Target, DUF2508 domain-containing protein from Clostridiales bacterium: MIVNGNDEVIKDEGRIIIEEIEKIKVELDVARQNFDMATDSALIDCYIYEIFALNSKYQYFLKKAKNFGLIAEGFEDISVIA
Starting antibody, heavy chain (VH) and light chain (VL), each numbered sequentially: VH: QVQLQESGPGLVKPSETLSLTCTVSGGSISDGDYSWGWIRQPPGKGLEWIGSILASGITLYNPSLKSRVTISVDTSKNQFSLKMNSMTAADTAVYYCARSSLVESYSSGSSRGRYIDYWGQGTLVTVSS VL: QSALTQPPSVSGAPGQRVAISCTGSSANIGARFAVHWYQQLPRTAPKLLIYGNNKRASGVPDRFSGSQSGTSASLVITGLQPEDEADYFCQSLDFILQAEVFGTGTKVTVL

Every structure and every effect on binding described here is computed by a structure prediction model; nobody has measured binding.

## Trial 1: heavy-chain position 60

Problem: With respect to the target, does the design with heavy-chain L60D, a single substitution in CDR-H2, bind more tightly than the baseline, here the starting antibody?

Solution: No; predicted binding is weaker, and the baseline stays. Heavy-chain Leu60 packs on the target's Asp45, Ile48 and Tyr49. Asp60 keeps Tyr49, adding a hydrogen bond to it, but loses Ile48 and brings a negative charge close to Asp45. That like charge, in place of a nonpolar contact, probably accounts for the loss.

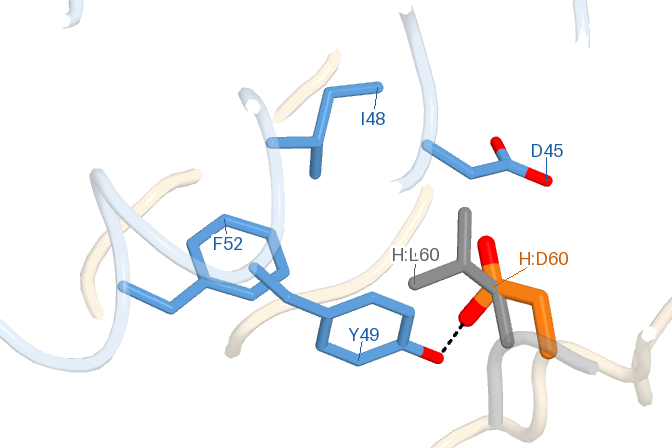
Heavy-chain L60D near target Asp45, Ile48, Tyr49 and Phe52, with the old side chain gray, the new one orange and the target's residues blue. Here and below, any dashes link polar atoms that lie close in one sampled model; the discussion ignores those that don't recur across predictions.

## Trial 2: heavy-chain position 59, light-chain positions 32 and 94

Problem: Is the design with heavy-chain T59V and light-chain R32E and D94S predicted to strengthen or weaken binding to the target?

Solution: It is predicted to weaken it greatly, so none of the three is kept. In the baseline, the backbone of heavy-chain Thr59 hydrogen-bonds to the target's Tyr49. Light-chain Arg32 reaches Ala82 and lies near the target's Arg32, while light-chain Asp94 only grazes Phe52. The model finds no reliable placement for this design, so there are no new contacts to compare and no way to say which substitution matters.

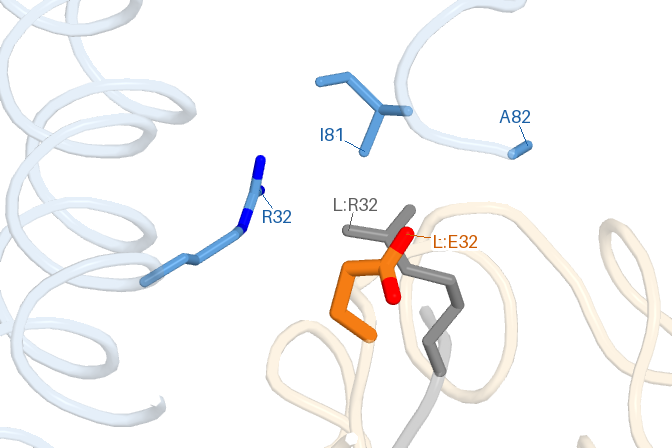
Light-chain R32E, with target Arg32, Ile81 and Ala82.

## Trial 3: light-chain positions 31 and 95

Problem: Does combining light-chain A31P, in CDR-L1, with F95V, in CDR-L3, affect how the binder binds the target?

Solution: It seems to: predicted binding weakens, and the baseline is unchanged. Phe95 packs on the target's Phe52, Asn55, Ile78 and Ile81; Val95 reaches only Ile51 and Phe52. Pro31 also lacks the backbone hydrogen bond that Ala31 makes to the target's Arg32. Valine's smaller nonpolar surface is a likely contributor, but the two substitutions are not separated.

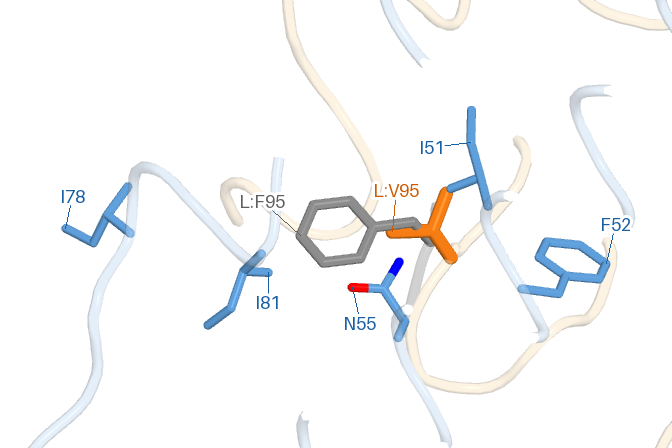
Light-chain F95V, with target Ile51, Phe52, Asn55, Ile78 and Ile81.

## Trial 4: heavy-chain positions 59 and 60, light-chain position 94

Problem: Would the design with heavy-chain T59G and L60I and light-chain D94T bind the target weaker than the baseline, or stronger?

Solution: Much weaker, by the prediction, and all three substitutions are dropped. The baseline has Thr59's backbone hydrogen bond to Tyr49 and Leu60's packing on Asp45, Ile48 and Tyr49. Again the model cannot place the variant with confidence, so its contacts explain nothing. Leucine and isoleucine are similar in size and polarity, yet the trial cannot show whether that swap is harmless.

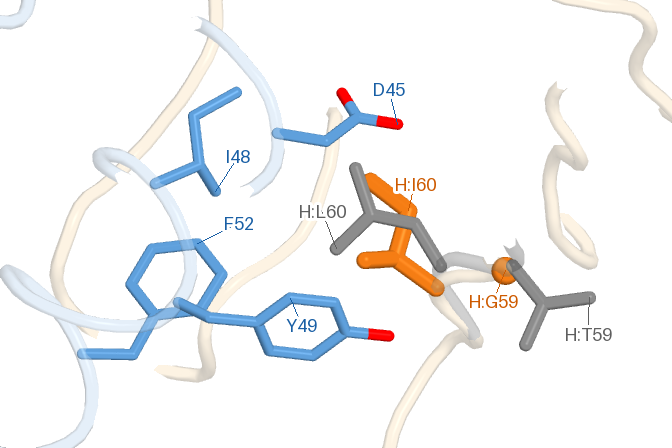
Heavy-chain L60I and T59G laid onto the earlier design's pose, with target Asp45, Ile48, Tyr49 and Phe52.

## Trial 5: heavy-chain position 33

Problem: Does heavy-chain D33P, alone in CDR-H1, push the predicted affinity of the binder up or down?

Solution: Neither direction, it seems; the baseline keeps Asp33. The side chain of Asp33 hydrogen-bonds to the target's Ser41 but also sits near Asp40, another negative charge. Pro33 gives up both, while the backbone hydrogen bond to Ser41 remains. Perhaps the lost bonds and the relieved like charge roughly cancel.

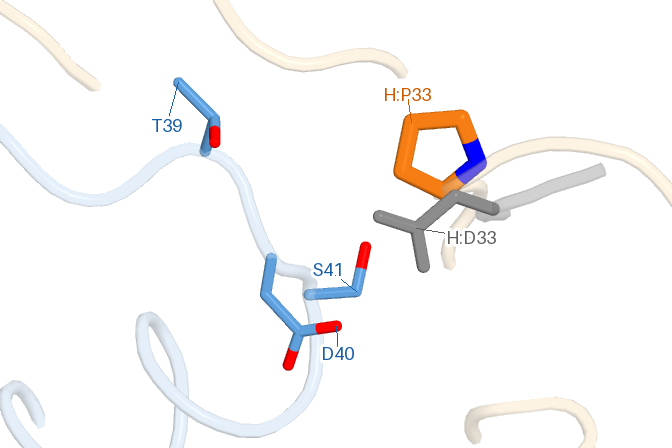
Heavy-chain D33P, with target Thr39, Asp40 and Ser41.

## Trial 6: heavy-chain positions 54 and 106, light-chain position 33

Problem: Where does the design with heavy-chain L54A and Y106H and light-chain F33L stand relative to the baseline in terms of binding the target?

Solution: Ahead of it, by prediction, so all three substitutions carry forward. Leu54 packs on the target's Ser41 and Ala42, whereas Ala54 only grazes Asp45. Position 106 has no steady contact either way, and light-chain Leu33 still packs on Phe35, as Phe33 does. Elsewhere, heavy-chain Ile58 now packs on Tyr49 and Arg112 hydrogen-bonds to the backbone of Phe35, while Asp33 loses its hydrogen bonds to Ser41. The gain belongs to the set; no single substitution can claim it.

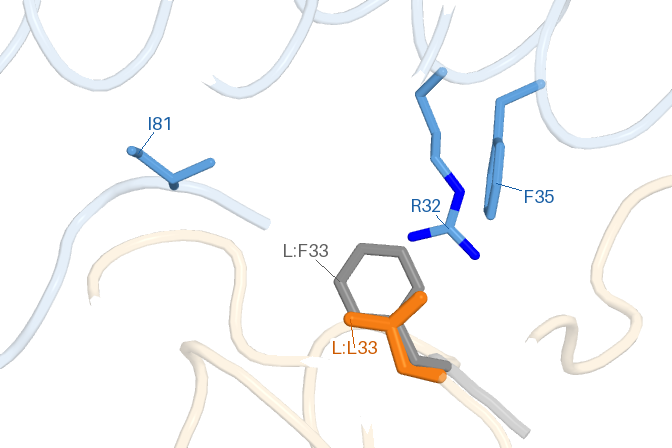
Light-chain F33L, with target Arg32, Phe35 and Ile81.

## Trial 7: heavy-chain position 58

Problem: With respect to the target, does the design with heavy-chain I58P, in CDR-H2, bind more tightly than the new baseline?

Solution: Yes, it is predicted to bind more tightly, and Pro58 joins the baseline. Ile58 packs on the target's Ala42, Asp45 and Tyr49; Pro58 packs on Asp45, Cys46 and Tyr49. The backbones of heavy-chain Gly32, Asp33 and Tyr34 also gain hydrogen bonds to Ser41, though the side chain of Arg114 loses one. Proline, compact and nonpolar, seems to suit this patch, and the added backbone bonds may help.

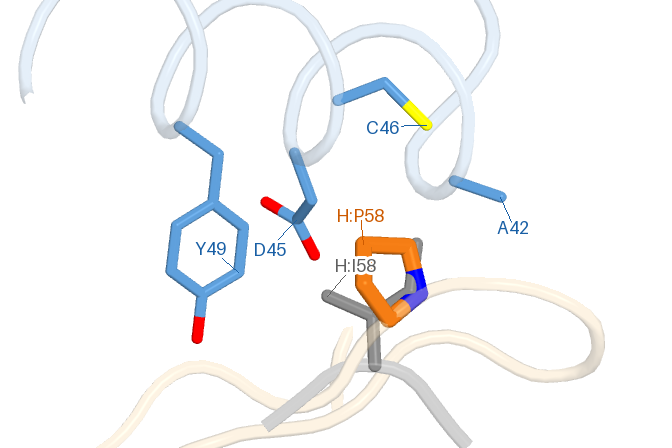
Heavy-chain I58P, with target Ala42, Asp45, Cys46 and Tyr49.

## Trial 8: heavy-chain positions 35 and 60

Problem: Is the design with heavy-chain S35P and L60V predicted to strengthen or weaken binding to the target?

Solution: It is predicted to weaken it greatly; neither substitution is kept. Leu60 packs on Asp45, Ile48 and Tyr49, but the smaller Val60 holds only Tyr49. Ser35 merely grazes the target's Ser41, and Pro35 has no steady contact. The whole pose shifts, and the backbone hydrogen bonds from Gly32 and Asp33 to Ser41 disappear. Valine's smaller size may contribute, though S35P could equally be involved.

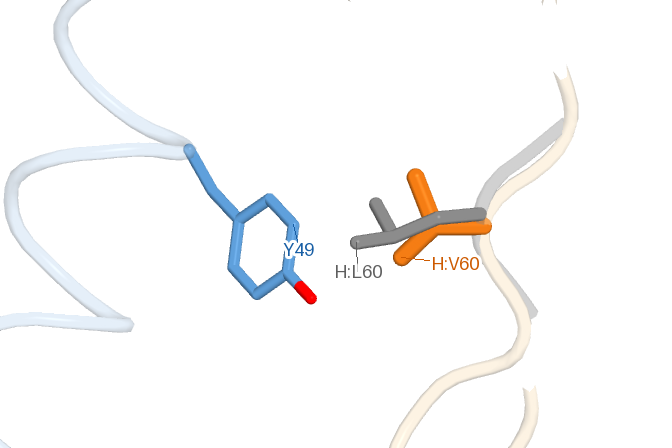
Heavy-chain L60V, with the old binder laid onto the new pose, beside target Tyr49.

## Trial 9: light-chain position 54

Problem: Does light-chain N54S, in CDR-L2, affect how the binder binds the target?

Solution: It doesn't appear to, according to the model, and Asn54 stays. Neither Asn54 nor Ser54 makes steady contact with the target. Heavy-chain Arg114 regains a side-chain hydrogen bond to Ser41, with no visible benefit. Exchanging one small polar residue for another away from the interface plausibly matters little.

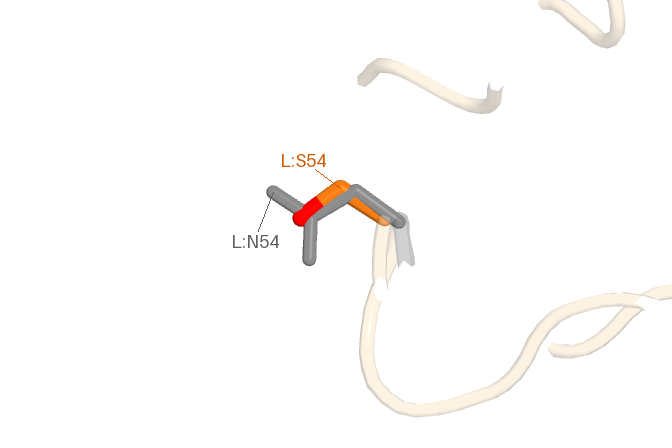
Light-chain N54S, with no target residue close enough to be drawn.

## Trial 10: heavy-chain positions 102 and 112, light-chain position 26

Problem: Would the design with heavy-chain L102W and R112A and light-chain S26F bind the target weaker than the baseline, or stronger?

Solution: Weaker, most likely, on the model's evidence; the baseline stands. Trp102 packs on Phe35 as well as Ile44, the residue Leu102 covers, and light-chain Phe26 packs on Ile78. Against this, Ala112 keeps only Phe35, losing Arg112's packing on Asp36 and its side-chain hydrogen bonds to the backbones of Phe35, Asp36 and Ala38. Alanine is too short and nonpolar to replace those bonds, which may outweigh the added aromatic contact.

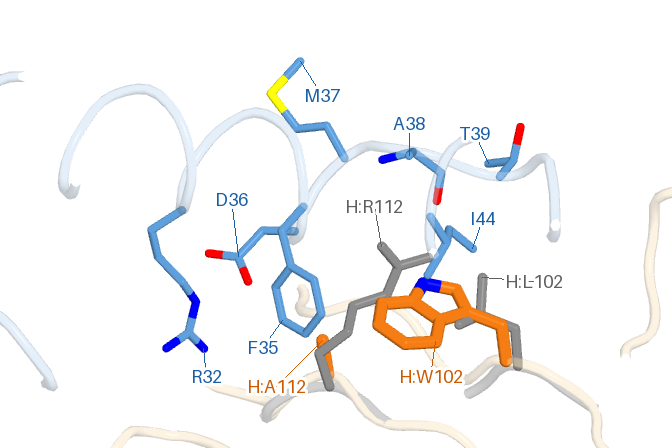
Heavy-chain R112A and L102W, with target residues including Phe35, Asp36, Ala38 and Ile44.

## Trial 11: heavy-chain positions 58 and 107, light-chain position 93

Problem: Do heavy-chain P58Y and S107V, together with light-chain L93W, push the predicted affinity of the binder up or down?

Solution: Down, and by a wide margin; Pro58, Ser107 and Leu93 all remain. Pro58 packs on the target's Asp45, Cys46 and Tyr49, Ser107 has no steady contact, and Leu93 lightly touches Ile48 and Phe52. The model gives no dependable pose for the variant. Two of the new side chains are much bulkier and may not fit, but that is only a guess.

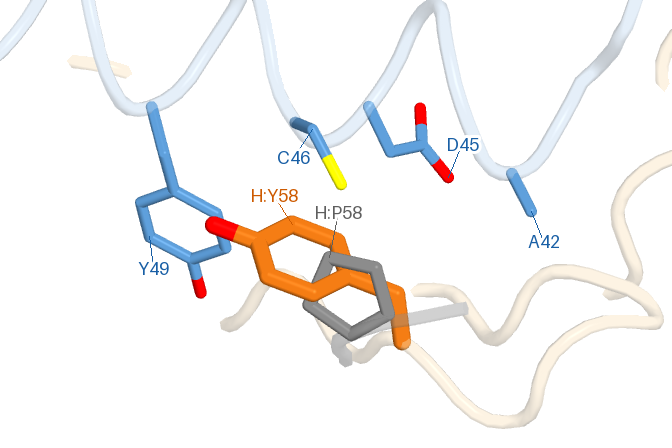
Heavy-chain P58Y laid onto the earlier design's pose, with target Ala42, Asp45, Cys46 and Tyr49.

## Trial 12: heavy-chain position 105, light-chain position 94

Problem: Where does the design with heavy-chain S105A and light-chain D94L stand relative to the baseline in terms of binding the target?

Solution: Far behind it, by prediction, so both substitutions are dropped. Ser105 and Ala105 each make only light contact around Asp36 and Met37. Light-chain Asp94 grazes Phe52, while Leu94 grazes Val80 instead. The pose shifts, and heavy-chain Gly32, Asp33 and Tyr34 lose backbone hydrogen bonds to Ser41. Those losses fit the weaker prediction, but the contacts don't show what triggers the shift.

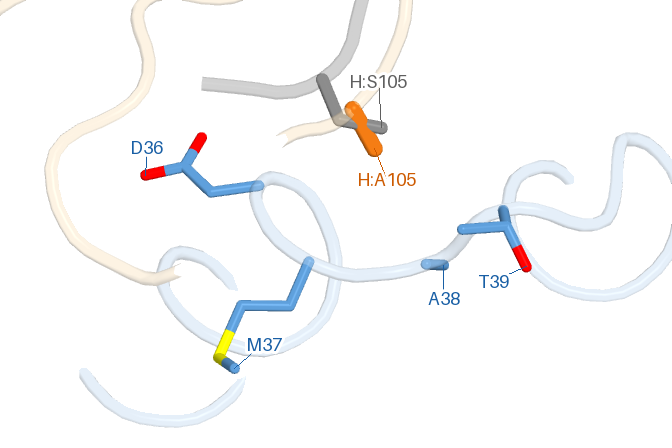
Heavy-chain S105A, with target Asp36, Met37, Ala38 and Thr39.

## Trial 13: heavy-chain position 102, light-chain positions 30 and 95

Problem: With respect to the target, does the design with heavy-chain L102I and light-chain G30Y and F95H bind more tightly than the baseline?

Solution: No; predicted binding is much weaker, and nothing carries forward. Ile102 still packs on Ile44, and Tyr30 gains Val80. Phe95, however, packs on Ile51, Phe52 and Ile81, while His95 keeps only Ile51. Light-chain Ala31 and Arg32 also lose their backbone hydrogen bonds to the target's Arg32. Histidine is more polar than phenylalanine, a plausible handicap on this largely nonpolar surface.

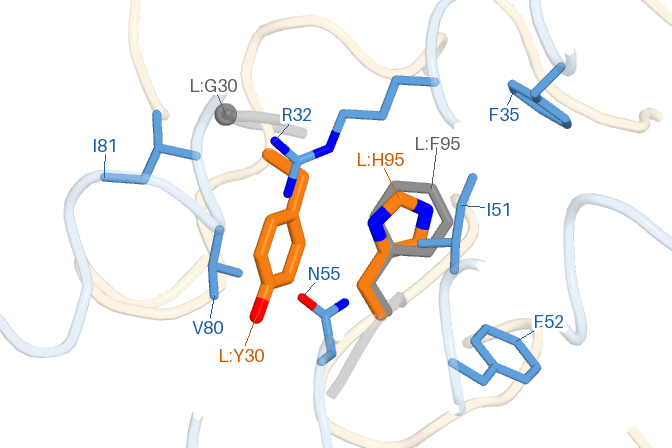
Light-chain F95H and G30Y, with target residues including Ile51, Phe52, Val80 and Ile81.

## Trial 14: heavy-chain position 33, light-chain position 27

Problem: Is the design with heavy-chain D33H and light-chain A27Y predicted to strengthen or weaken binding to the target?

Solution: Neither; predicted binding stays about the same, and the baseline is unchanged. Asp33 now touches Ser41 only through a backbone hydrogen bond, which His33 preserves. Tyr27 gains a hydrogen bond to the target's Glu76, where Ala27 has no steady contact. That polar contact seems to add little, unless the other substitution offsets it.

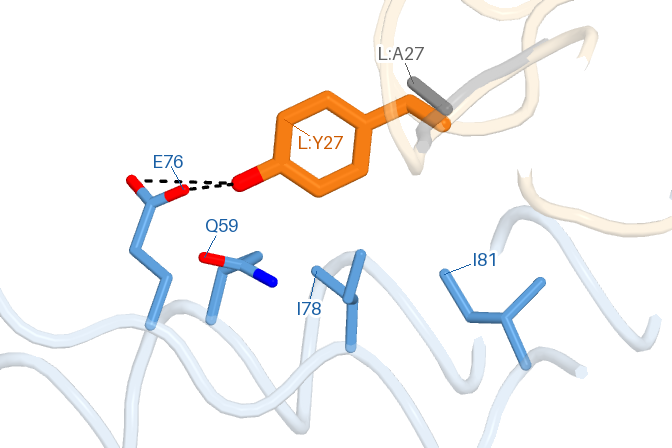
Light-chain A27Y, with target Gln59, Glu76, Ile78 and Ile81.

## Trial 15: heavy-chain positions 100 and 101

Problem: Do heavy-chain S100L and S101A, neighbors in CDR-H3, affect how the binder binds the target?

Solution: They seem to: predicted binding improves, and both join the baseline. Neither position has steady target contact before or after. The changes appear in the light chain, where Leu93 and Phe95 now pack on Phe35 and Phe95 also reaches the target's Arg32. In exchange, Phe95 leaves Phe52, and hydrogen bonds from light-chain Gln98 to Ser56 and heavy-chain Arg114 to the Ser41 backbone are lost. Any effect must be indirect, and the contacts don't reveal how it arises.

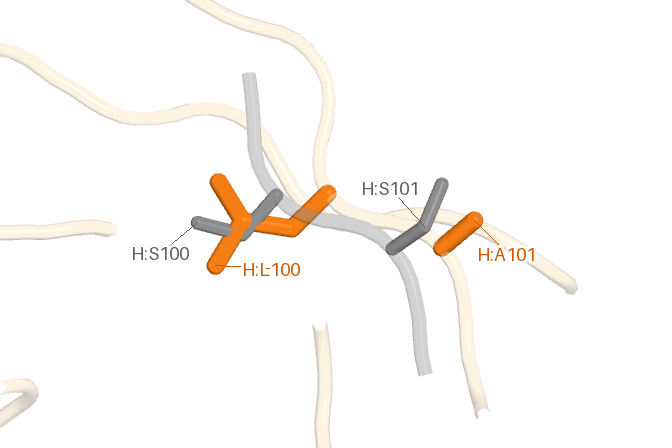
Heavy-chain S100L and S101A, with no target residue close enough to be drawn.

## Trial 16: heavy-chain positions 57 and 102, light-chain position 31

Problem: Would the design with heavy-chain G57N and L102F and light-chain A31T bind the target weaker than the baseline, or stronger?

Solution: Weaker, most likely, in the model's view; all three are dropped. Asn57 only grazes Ala42, as Gly57 does, and Phe102 adds Phe35 to Leu102's contact with Ile44. Thr31 adds a side-chain hydrogen bond to the target's Arg32 but loses Ala31's packing on Ile81. Nearby, light-chain Arg32 lets go of Ala82's backbone, and Leu93 loses Phe35. Threonine's added polarity may suit the spot by Ile81 poorly, but the cause is not isolated.

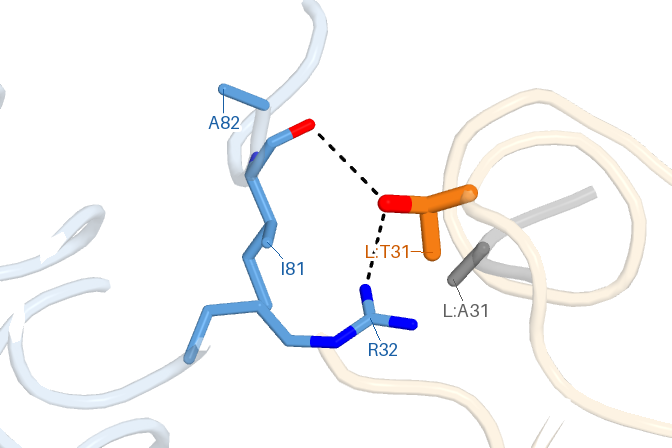
Light-chain A31T, with target Arg32, Ile81 and Ala82.

## Trial 17: light-chain position 32

Problem: Does light-chain R32G, a single substitution in CDR-L1, push the predicted affinity of the binder up or down?

Solution: Neither direction, it seems, so Arg32 stays. Light-chain Arg32 packs on the target's Arg32, hydrogen-bonds to it through its backbone, and reaches the backbone of Ala82 with its side chain. Gly32 only grazes the target's Arg32. Losing so much at so little cost suggests that two positive charges side by side offset the benefit of those contacts.

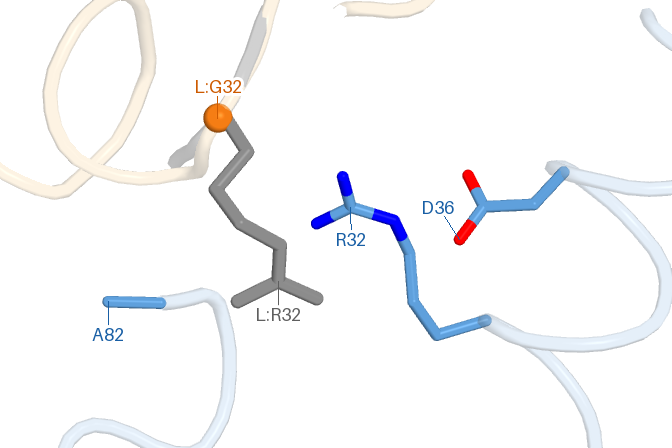
Light-chain R32G, with target Arg32, Asp36 and Ala82.

## The final design

The best design is the baseline after Trial 15, predicted to bind far better than the starting antibody. It carries heavy-chain L54A, I58P, S100L, S101A and Y106H, and light-chain F33L.

Final antibody, heavy chain and light chain: VH: QVQLQESGPGLVKPSETLSLTCTVSGGSISDGDYSWGWIRQPPGKGLEWIGSIAASGPTLYNPSLKSRVTISVDTSKNQFSLKMNSMTAADTAVYYCARLALVESHSSGSSRGRYIDYWGQGTLVTVSS VL: QSALTQPPSVSGAPGQRVAISCTGSSANIGARLAVHWYQQLPRTAPKLLIYGNNKRASGVPDRFSGSQSGTSASLVITGLQPEDEADYFCQSLDFILQAEVFGTGTKVTVL

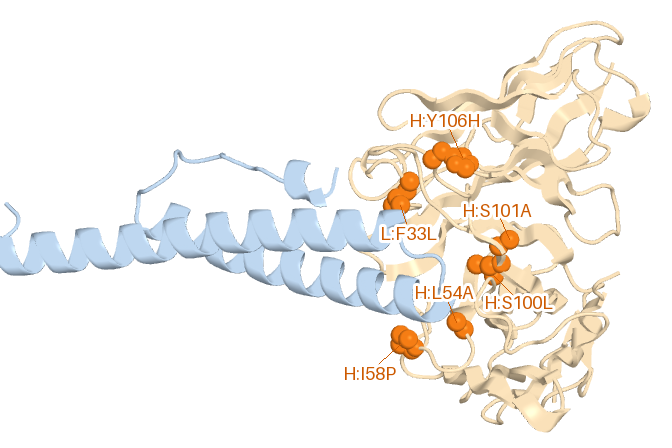
The whole final complex, target pale blue and binder pale orange, with side chains that differ from the start as orange spheres.

## What this target wants from a binder

The predictions favor nonpolar side chains against the target's helical surface. Heavy-chain Leu60 covers Asp45, Ile48 and Tyr49; aspartate there is predicted to hurt on its own, and valine and isoleucine appear only in weakened combinations. Heavy-chain Pro58 is favored over isoleucine beside it. Light-chain Phe95 looks best left large and aromatic, since valine and histidine both accompany losses. Leucine serves at light-chain 33, against Phe35, and at heavy-chain 102, against Ile44, where bulkier aromatics bring no demonstrated gain.

Polar contacts matter at the edges. The heavy-chain 32 to 34 backbone meets Ser41, while the side chain at 33 seems free to vary. Heavy-chain Arg112 probably earns its place by reaching the backbones of Asp36 and Ala38, and Arg114 forms an untested salt bridge with Asp45. Light-chain Arg32 appears dispensable.

The predictions advise against negative charge near Asp45 and, more tentatively, against changing light-chain Ala31 or Asp94, whose replacements appear only in weakened combinations.